A tryptophan in a loop, lying beside a helical stretch rich in methionine and arginine, was the landmark of this binding site. The target was a Kytococcus protein annotated as polyketide cyclase / dehydrase and lipid transport, and the binder was a helical minibinder of 93 residues.

Target sequence: MRLSESVTVHAPLHEVFERLRELDQAQQHVQGIESIEVLHGPARMEVGTRWRETRRMWGQDATEEMEVVELVEGSHYVTEAVHEGMRYTSGFRVTPVGTGRGEATRVTMDFAAEALTRRSRVAAAMMRPMARVVAKECRKDLLDVKASFEG

Starting binder sequence: DVFVDRVVDFVRFVIESGDEILYRDFVEGARELVEMLRDLGDREAERLARRAVRIVLELGRASRRGASRSELERLLRRLRRALERIADRYANQ

Modelled complex:
Amino acid sequence: MRLSESVTVHAPLHEVFERLRELDQAQQHVQGIESIEVLHGPARMEVGTRWRETRRMWGQDATEEMEVVELVEGSHYVTEAVHEGMRYTSGFRVTPVGTGRGEATRVTMDFAAEALTRRSRVAAAMMRPMARVVAKECRKDLLDVKASFEG
Amino acid sequence: DVFVDRVVDFVRFVIESGDEILYRDFVEGARELVEMLRDLGDREAERLARRAVRIVLELGRASRRGASRSELERLLRRLRRALERIADRYANQ
Repeated sequence: MRLSESVTVHAPLHEVFERLRELDQAQQHVQGIESIEVLHGPARMEVGTRWRETRRMWGQDATEEMEVVELVEGSHYVTEAVHEGMRYTSGFRVTPVGTGRGEATRVTMDFAAEALTRRSRVAAAMMRPMARVVAKECRKDLLDVKASFEG
Repeated sequence: DVFVDRVVDFVRFVIESGDEILYRDFVEGARELVEMLRDLGDREAERLARRAVRIVLELGRASRRGASRSELERLLRRLRRALERIADRYANQ
């Protein structure tokens, strides 16, 4: 499963990327996040930063451990979670919008889930209908980030 | 089984929401499960998945006609049982 969601944020690219990079900012602004517990490394993400993130999903807590596996300043980062034979990959990319102004930034969130085993392939097929809900959560997260700049 | 619990809870959410787009997406996903298990050559799992599809279709019809919570929960328990039997076949790989 792969999905991608985008919004335009009316703020300079560097400011947008730095806010996305900071776990304390994510917890403050992203309403879908119930809690974040940093497990390793700094809360301002670097490769190797790890945290436990809890979200409320249709009346249940969903907790995942995430790790930054790639980060390019002013461009993007990639996180990974491995759970029960599934590898989840997510991340944000920032690109400029318009010419010569630098006042708007396109933020794209990418998400992918890959089955690592036959059991997880069967499980992934049973959970395929959840992809639409995941996409809505991703878009909601992006809108929260946008609102943190634009009010 | 954690995955079966999540699927059944999601189906309950979809049925209770009345969201026809989510319901249609779920039916399509359940049919894809049948095809995947057929391609794996697991005839018993394929049979169980076809039963699961029939139960999901029945859930949709019952919901549209205003069936009681008791009837809907009975259908959800039948769905859970079918999915648990599929999952059990792959529990240890």

All structures were computed, and each effect came from comparing predicted interfaces rather than from measurement. Every round mutated the best binder so far, called the parent sequence, and was judged against it.

Round 1 combined p.Leu33Val in binder helix 2 with p.Tyr90His in helix 4, and underperformed in silico. Leu33 had rested on the target's Ala125 and Met126, and Tyr90 on Arg118, Arg119 and Val122. The variant could not be placed with confidence, so its contacts were unknown. Both replacements offered less nonpolar surface, but neither could be blamed alone.

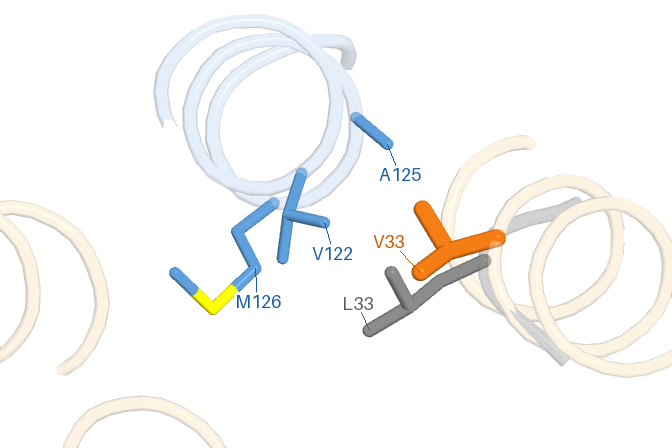
The p.Leu33Val variant is overlaid on the earlier pose near target Val122, Ala125 and Met126, with the old side chain gray, the new one orange and target residues blue. Throughout, dashed lines are the polar contacts of just the one model drawn; the discussion ignores those that don't recur across predictions.

Round 2 made p.Leu83Trp and p.Ile86Met in helix 4, and predicted affinity fell. Trp83 kept the leucine's contact with target Met126 and added Pro129, while Met86 lost the isoleucine's faint touch on Val122. Binder Met36 reached Arg128, but Asp1 lost its salt bridge to Arg119 and Phe10 left Met130. The bulky indole may have disturbed the surrounding fit.

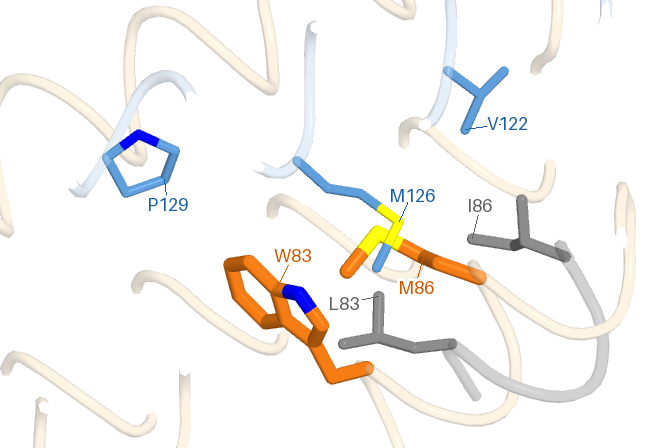
Mutations p.Leu83Trp and p.Ile86Met appear with target Val122, Met126 and Pro129.

In round 3, p.Asp1Glu and p.Val2Leu at the binder's N-terminus left predicted binding about the same. Glutamate preserved the salt bridge to target Arg119, and leucine packed against Glu84, which valine had only grazed. Either acid apparently served. The parent sequence was retained.

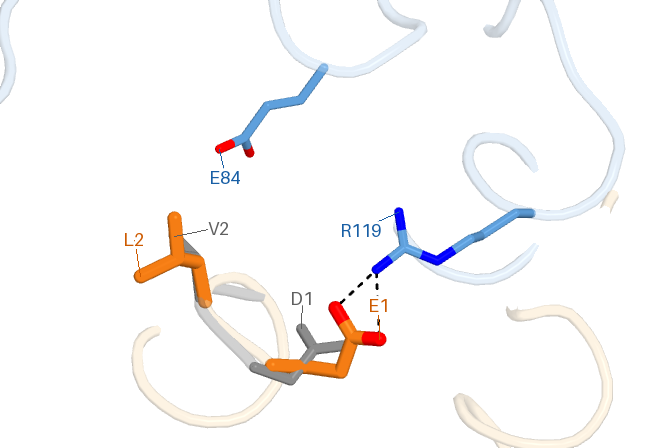
Mutations p.Asp1Glu and p.Val2Leu are shown with target Glu84 and Arg119.

Round 4 tested p.Ala91Gln in the binder's C-terminal loop, which was predicted to be harmless but was not adopted. Both side chains merely brushed target Arg119, suggesting a peripheral position.

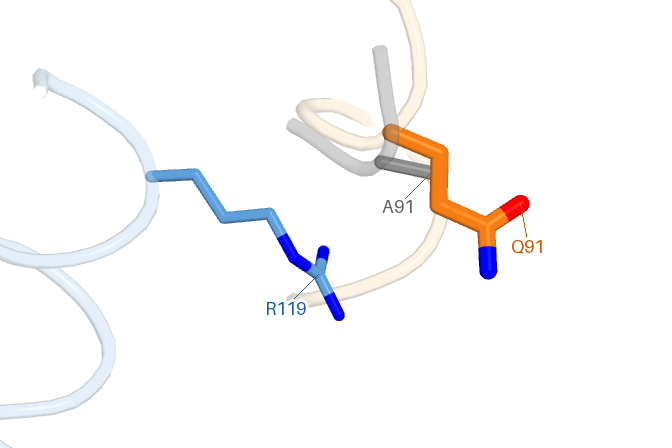
Mutation p.Ala91Gln is drawn beside target Arg119.

Round 5 introduced p.Leu83Ala, which was computed to be unfavorable. Alanine scarcely reached target Met126, where leucine had packed, and a new contact between binder Phe3 and that methionine did not compensate. Together with round 2, this suggested that position 83 suited a medium-sized hydrophobic side chain.

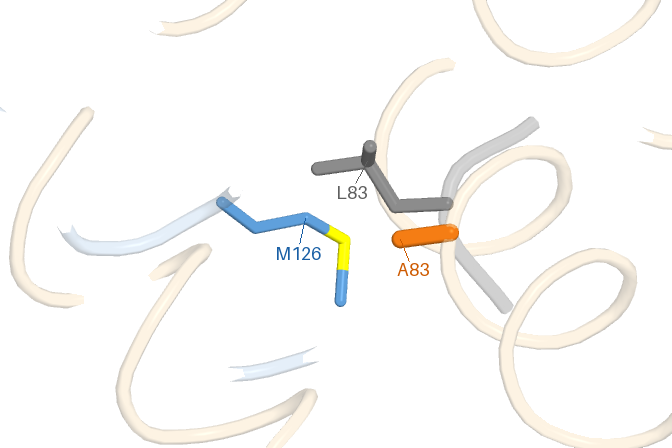
Mutation p.Leu83Ala is shown next to target Met126.

Round 6 paired p.Phe3Gln in helix 1 with p.Leu37Trp in helix 2 and was predicted to diminish binding. Phe3 had lain against target Glu84, Ala123 and Met127, whereas Leu37 had only skimmed Val122. No reliable binding arrangement emerged. Removing a packed ring or adding a bulky one could each have been responsible.

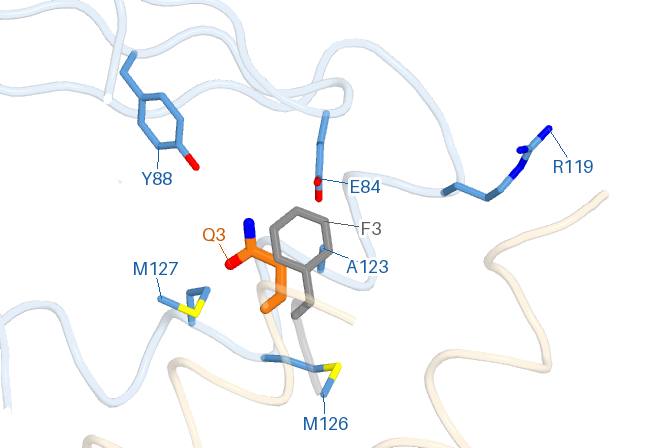
Mutation p.Phe3Gln appears with target Glu84, Tyr88, Arg119, Ala123, Met126 and Met127.

Round 7 made p.Val7Tyr in helix 1, with little change in predicted affinity. Tyrosine packed on target Met126 just as valine had, so the larger side chain found no new partner. The parent sequence stayed.

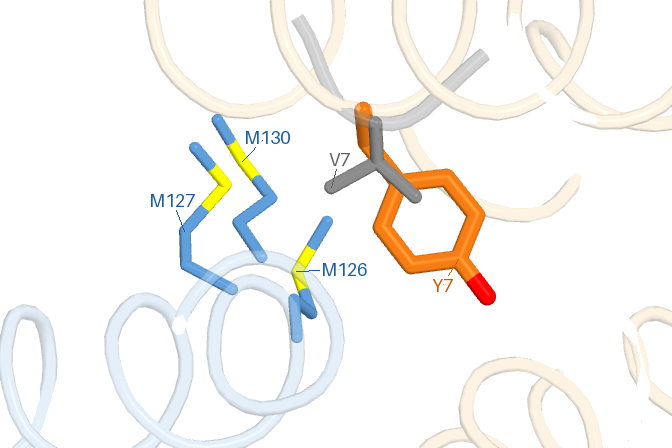
Mutation p.Val7Tyr is drawn with target Met126, Met127 and Met130.

In round 8, p.Phe10Ile in helix 1 was predicted to be harmful. The phenyl ring had spanned target Trp58, Pro129, Met130 and Val133, but isoleucine held only Trp58 and Met130. A side chain that branches close to the backbone probably covered this hydrophobic patch less well.

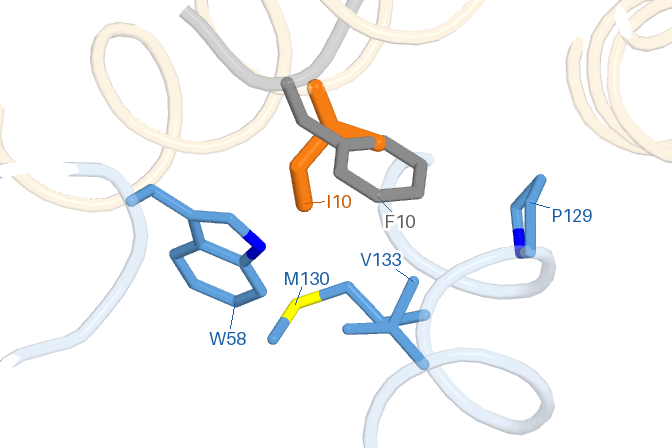
Mutation p.Phe10Ile is shown among target Trp58, Pro129, Met130 and Val133.

Round 9 brought p.Ile21Glu and p.Leu40Trp into helix 2, and the variant outperformed the parent sequence in silico. Ile21 had hardly met target Arg132, whereas Glu21 packed against it and formed a salt bridge. Leu40 had grazed Arg121, whereas Trp40 lay against both Arg118 and Arg121. Arginine offers a charged tip to acids and a flat group and aliphatic stem to aromatic rings, so either mutation could have helped.

Other contacts also rearranged. Binder Phe3 traded Met127 for Ser120, Val7 gained Ala123 and Phe10 gained Met127, while Met36 left Ala125 and Tyr90 left Val122. Both mutations were carried forward.

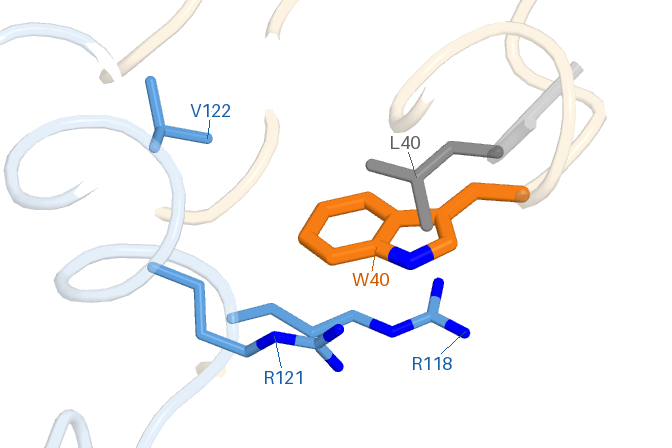
Mutation p.Leu40Trp appears with target Arg118, Arg121 and Val122.

Round 10 applied p.Leu33Met and p.Trp40Glu, and predicted affinity dropped. Met33 kept target Ala125 and Met126 but lost Val122. Glu40 formed a salt bridge with Arg121 but gave up the tryptophan's packing on Arg118. The binder shifted on the target, gaining a salt bridge from Glu21 to Lys136 and losing the one from Asp1 to Arg119. New charge pairs apparently did not offset what was lost.

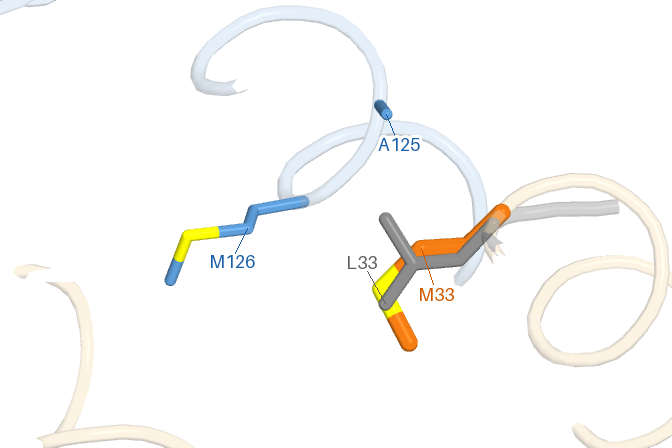
Mutation p.Leu33Met is shown near target Ala125 and Met126, with the old binder overlaid on the new pose.

In round 11, p.Met36Phe and p.Trp40Ile in helix 2 were computed to be unfavorable. Phe36 touched target Arg121 and Val122 as methionine had, but Ile40 made no lasting contact, abandoning Arg118 and Arg121. The helix 1 rearrangements of round 9 also reversed. This pointed to the value of Trp40, although it was never changed alone.

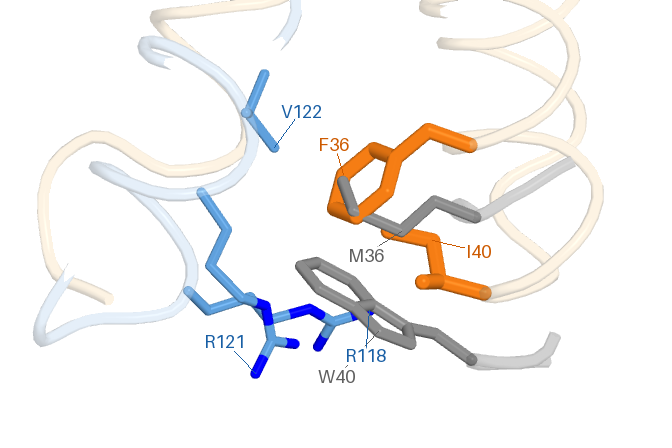
Mutations p.Met36Phe and p.Trp40Ile are drawn with target Arg118, Arg121 and Val122.

Round 12 made p.Leu37Gln in helix 2, which was predicted to boost binding. Old and new side chains alike only skimmed target Val122, so local contacts did not explain the gain. Farther away, binder Val14 came against Pro129 and Asp25 against Arg128 and Arg132, while Val2 and Phe3 left Glu84. The effect may have been indirect, and Gln37 joined the parent sequence.

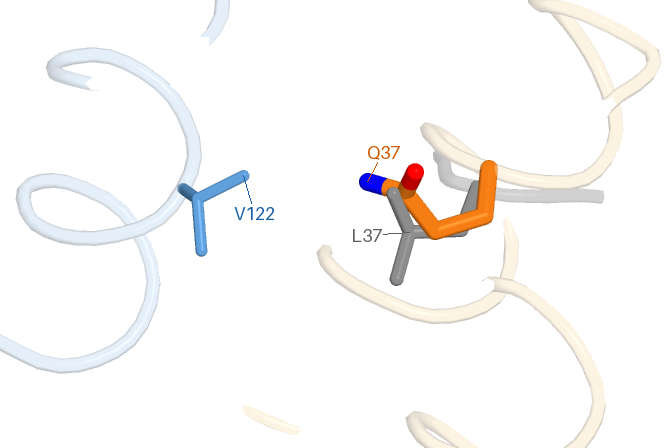
Mutation p.Leu37Gln is shown beside target Val122.

Round 13 tried p.Arg6Gln in helix 1, which was computed to be roughly neutral and was not kept. Arginine had brushed target His83 and Glu84, and glutamine had no persistent partner. An opposite charge nearby seemed to count for little without a formed salt bridge.

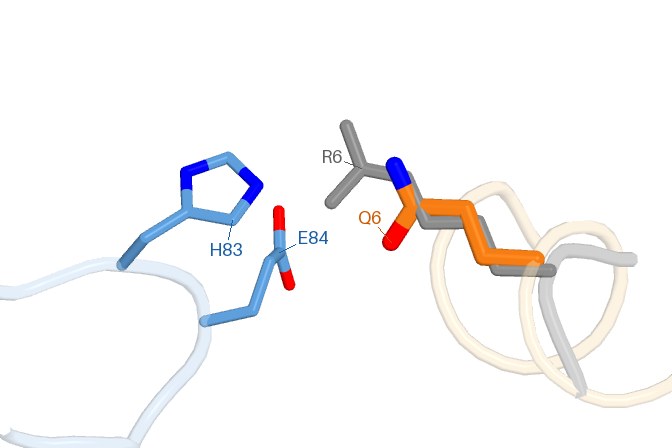
Mutation p.Arg6Gln appears with target His83 and Glu84.

Round 14 combined p.Phe13Arg in helix 1 with p.Phe26Gln in helix 2, and predicted affinity rose. Arg13 preserved the phenylalanine's packing on target Trp58 and added packing and a hydrogen bond with Gln60. Gln26 exchanged packing on Met126 for a hydrogen bond to its backbone, and also lay against Pro129. Binder Phe10 lost Val133, and Asp25 lost Arg128. Long polar side chains can pack with their stems while bonding with their tips, which plausibly helped here, though the two contributions could not be separated. Both entered the parent sequence.

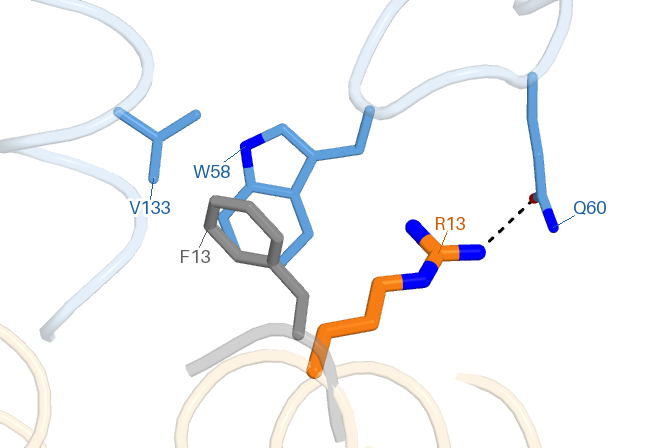
Mutation p.Phe13Arg is drawn with target Trp58, Gln60 and Val133.

In round 15, p.Phe3Leu and p.Phe10Leu in helix 1 performed about as well as the parent sequence in silico and were not retained. Leu3 kept target Ser120 and Ala123 and swapped Arg119 for Glu84. Leu10 matched the ring's contacts with Trp58, Met127, Pro129 and Met130. Position 10 therefore seemed to need a suitable hydrophobic shape more than aromaticity, although isoleucine had been tested in an earlier background.

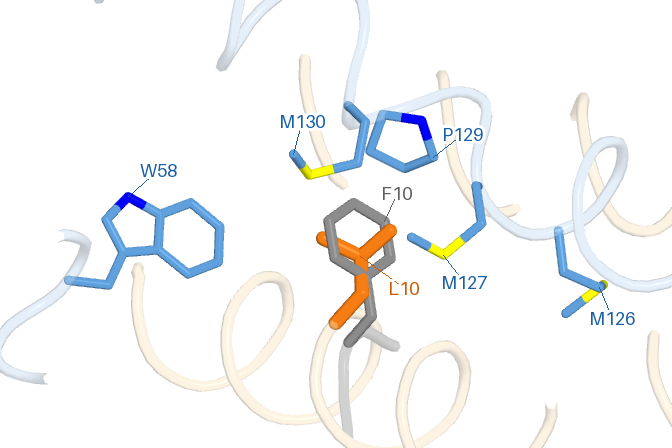
Mutation p.Phe10Leu is shown among target Trp58, Met126, Met127, Pro129 and Met130.

Round 16 introduced p.Leu22Glu and p.Glu28Asp in helix 2, a pair predicted to be harmful. Leu22 had packed on target Trp58, Pro129 and Arg132, and Glu22 traded all of that for a salt bridge to Lys136. The shorter Asp28 still touched Arg128 but lost the glutamate's salt bridge. Either loss could have mattered.

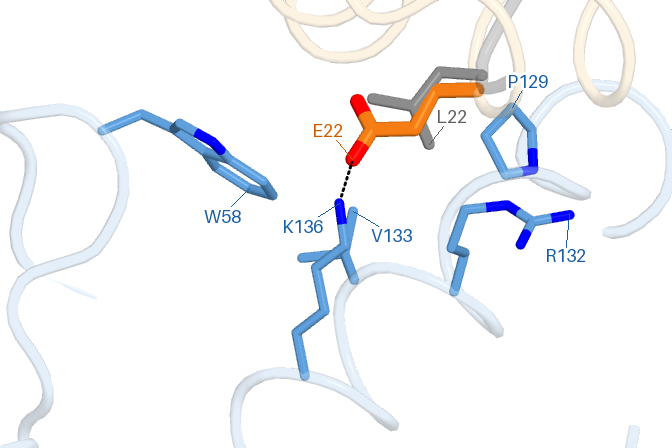
Mutation p.Leu22Glu appears with target Trp58, Pro129, Arg132, Val133 and Lys136.

The best design was the one from round 14, carrying p.Phe13Arg, p.Ile21Glu, p.Phe26Gln, p.Leu37Gln and p.Leu40Trp. It far outperformed the starting binder in silico, and its interface was predicted with confidence.

Final binder sequence: DVFVDRVVDFVRRVIESGDEELYRDQVEGARELVEMQRDWGDREAERLARRAVRIVLELGRASRRGASRSELERLLRRLRRALERIADRYANQ

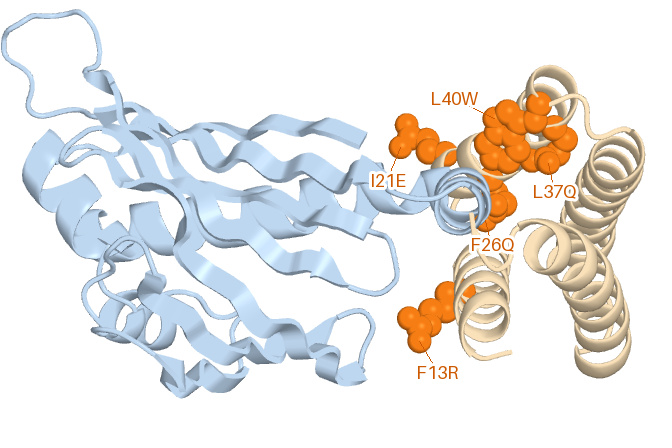
The whole final complex is shown with the target pale blue, the binder pale orange and side chains that differ from the start as orange spheres.

Overall, the predictions favored a hydrophobic center. Binder Phe10, or leucine in its place, and Leu22 covered the target's Trp58 and Pro129, while Val7, Leu33 and Leu83 gathered around Met126 and a hydrophobic residue at position 3 met Ala123. Around this center, they favored aromatic Trp40 and Tyr90 against the target's Arg118, Arg119 and Arg121, and acids at binder positions 1, 21, 25, 28 and 32 paired with Arg119, Arg128 and Arg132. Arg13 and Gln26 supplied hydrogen bonds to Gln60 and the Met126 backbone, and glutamine was preferred to leucine at position 37.

The predictions argued against alanine at position 83 and isoleucine at position 10. Less directly, because these came in pairs, they disfavored replacing Leu33 or Trp40, shortening Glu28, and giving up hydrophobic packing to gain a salt bridge.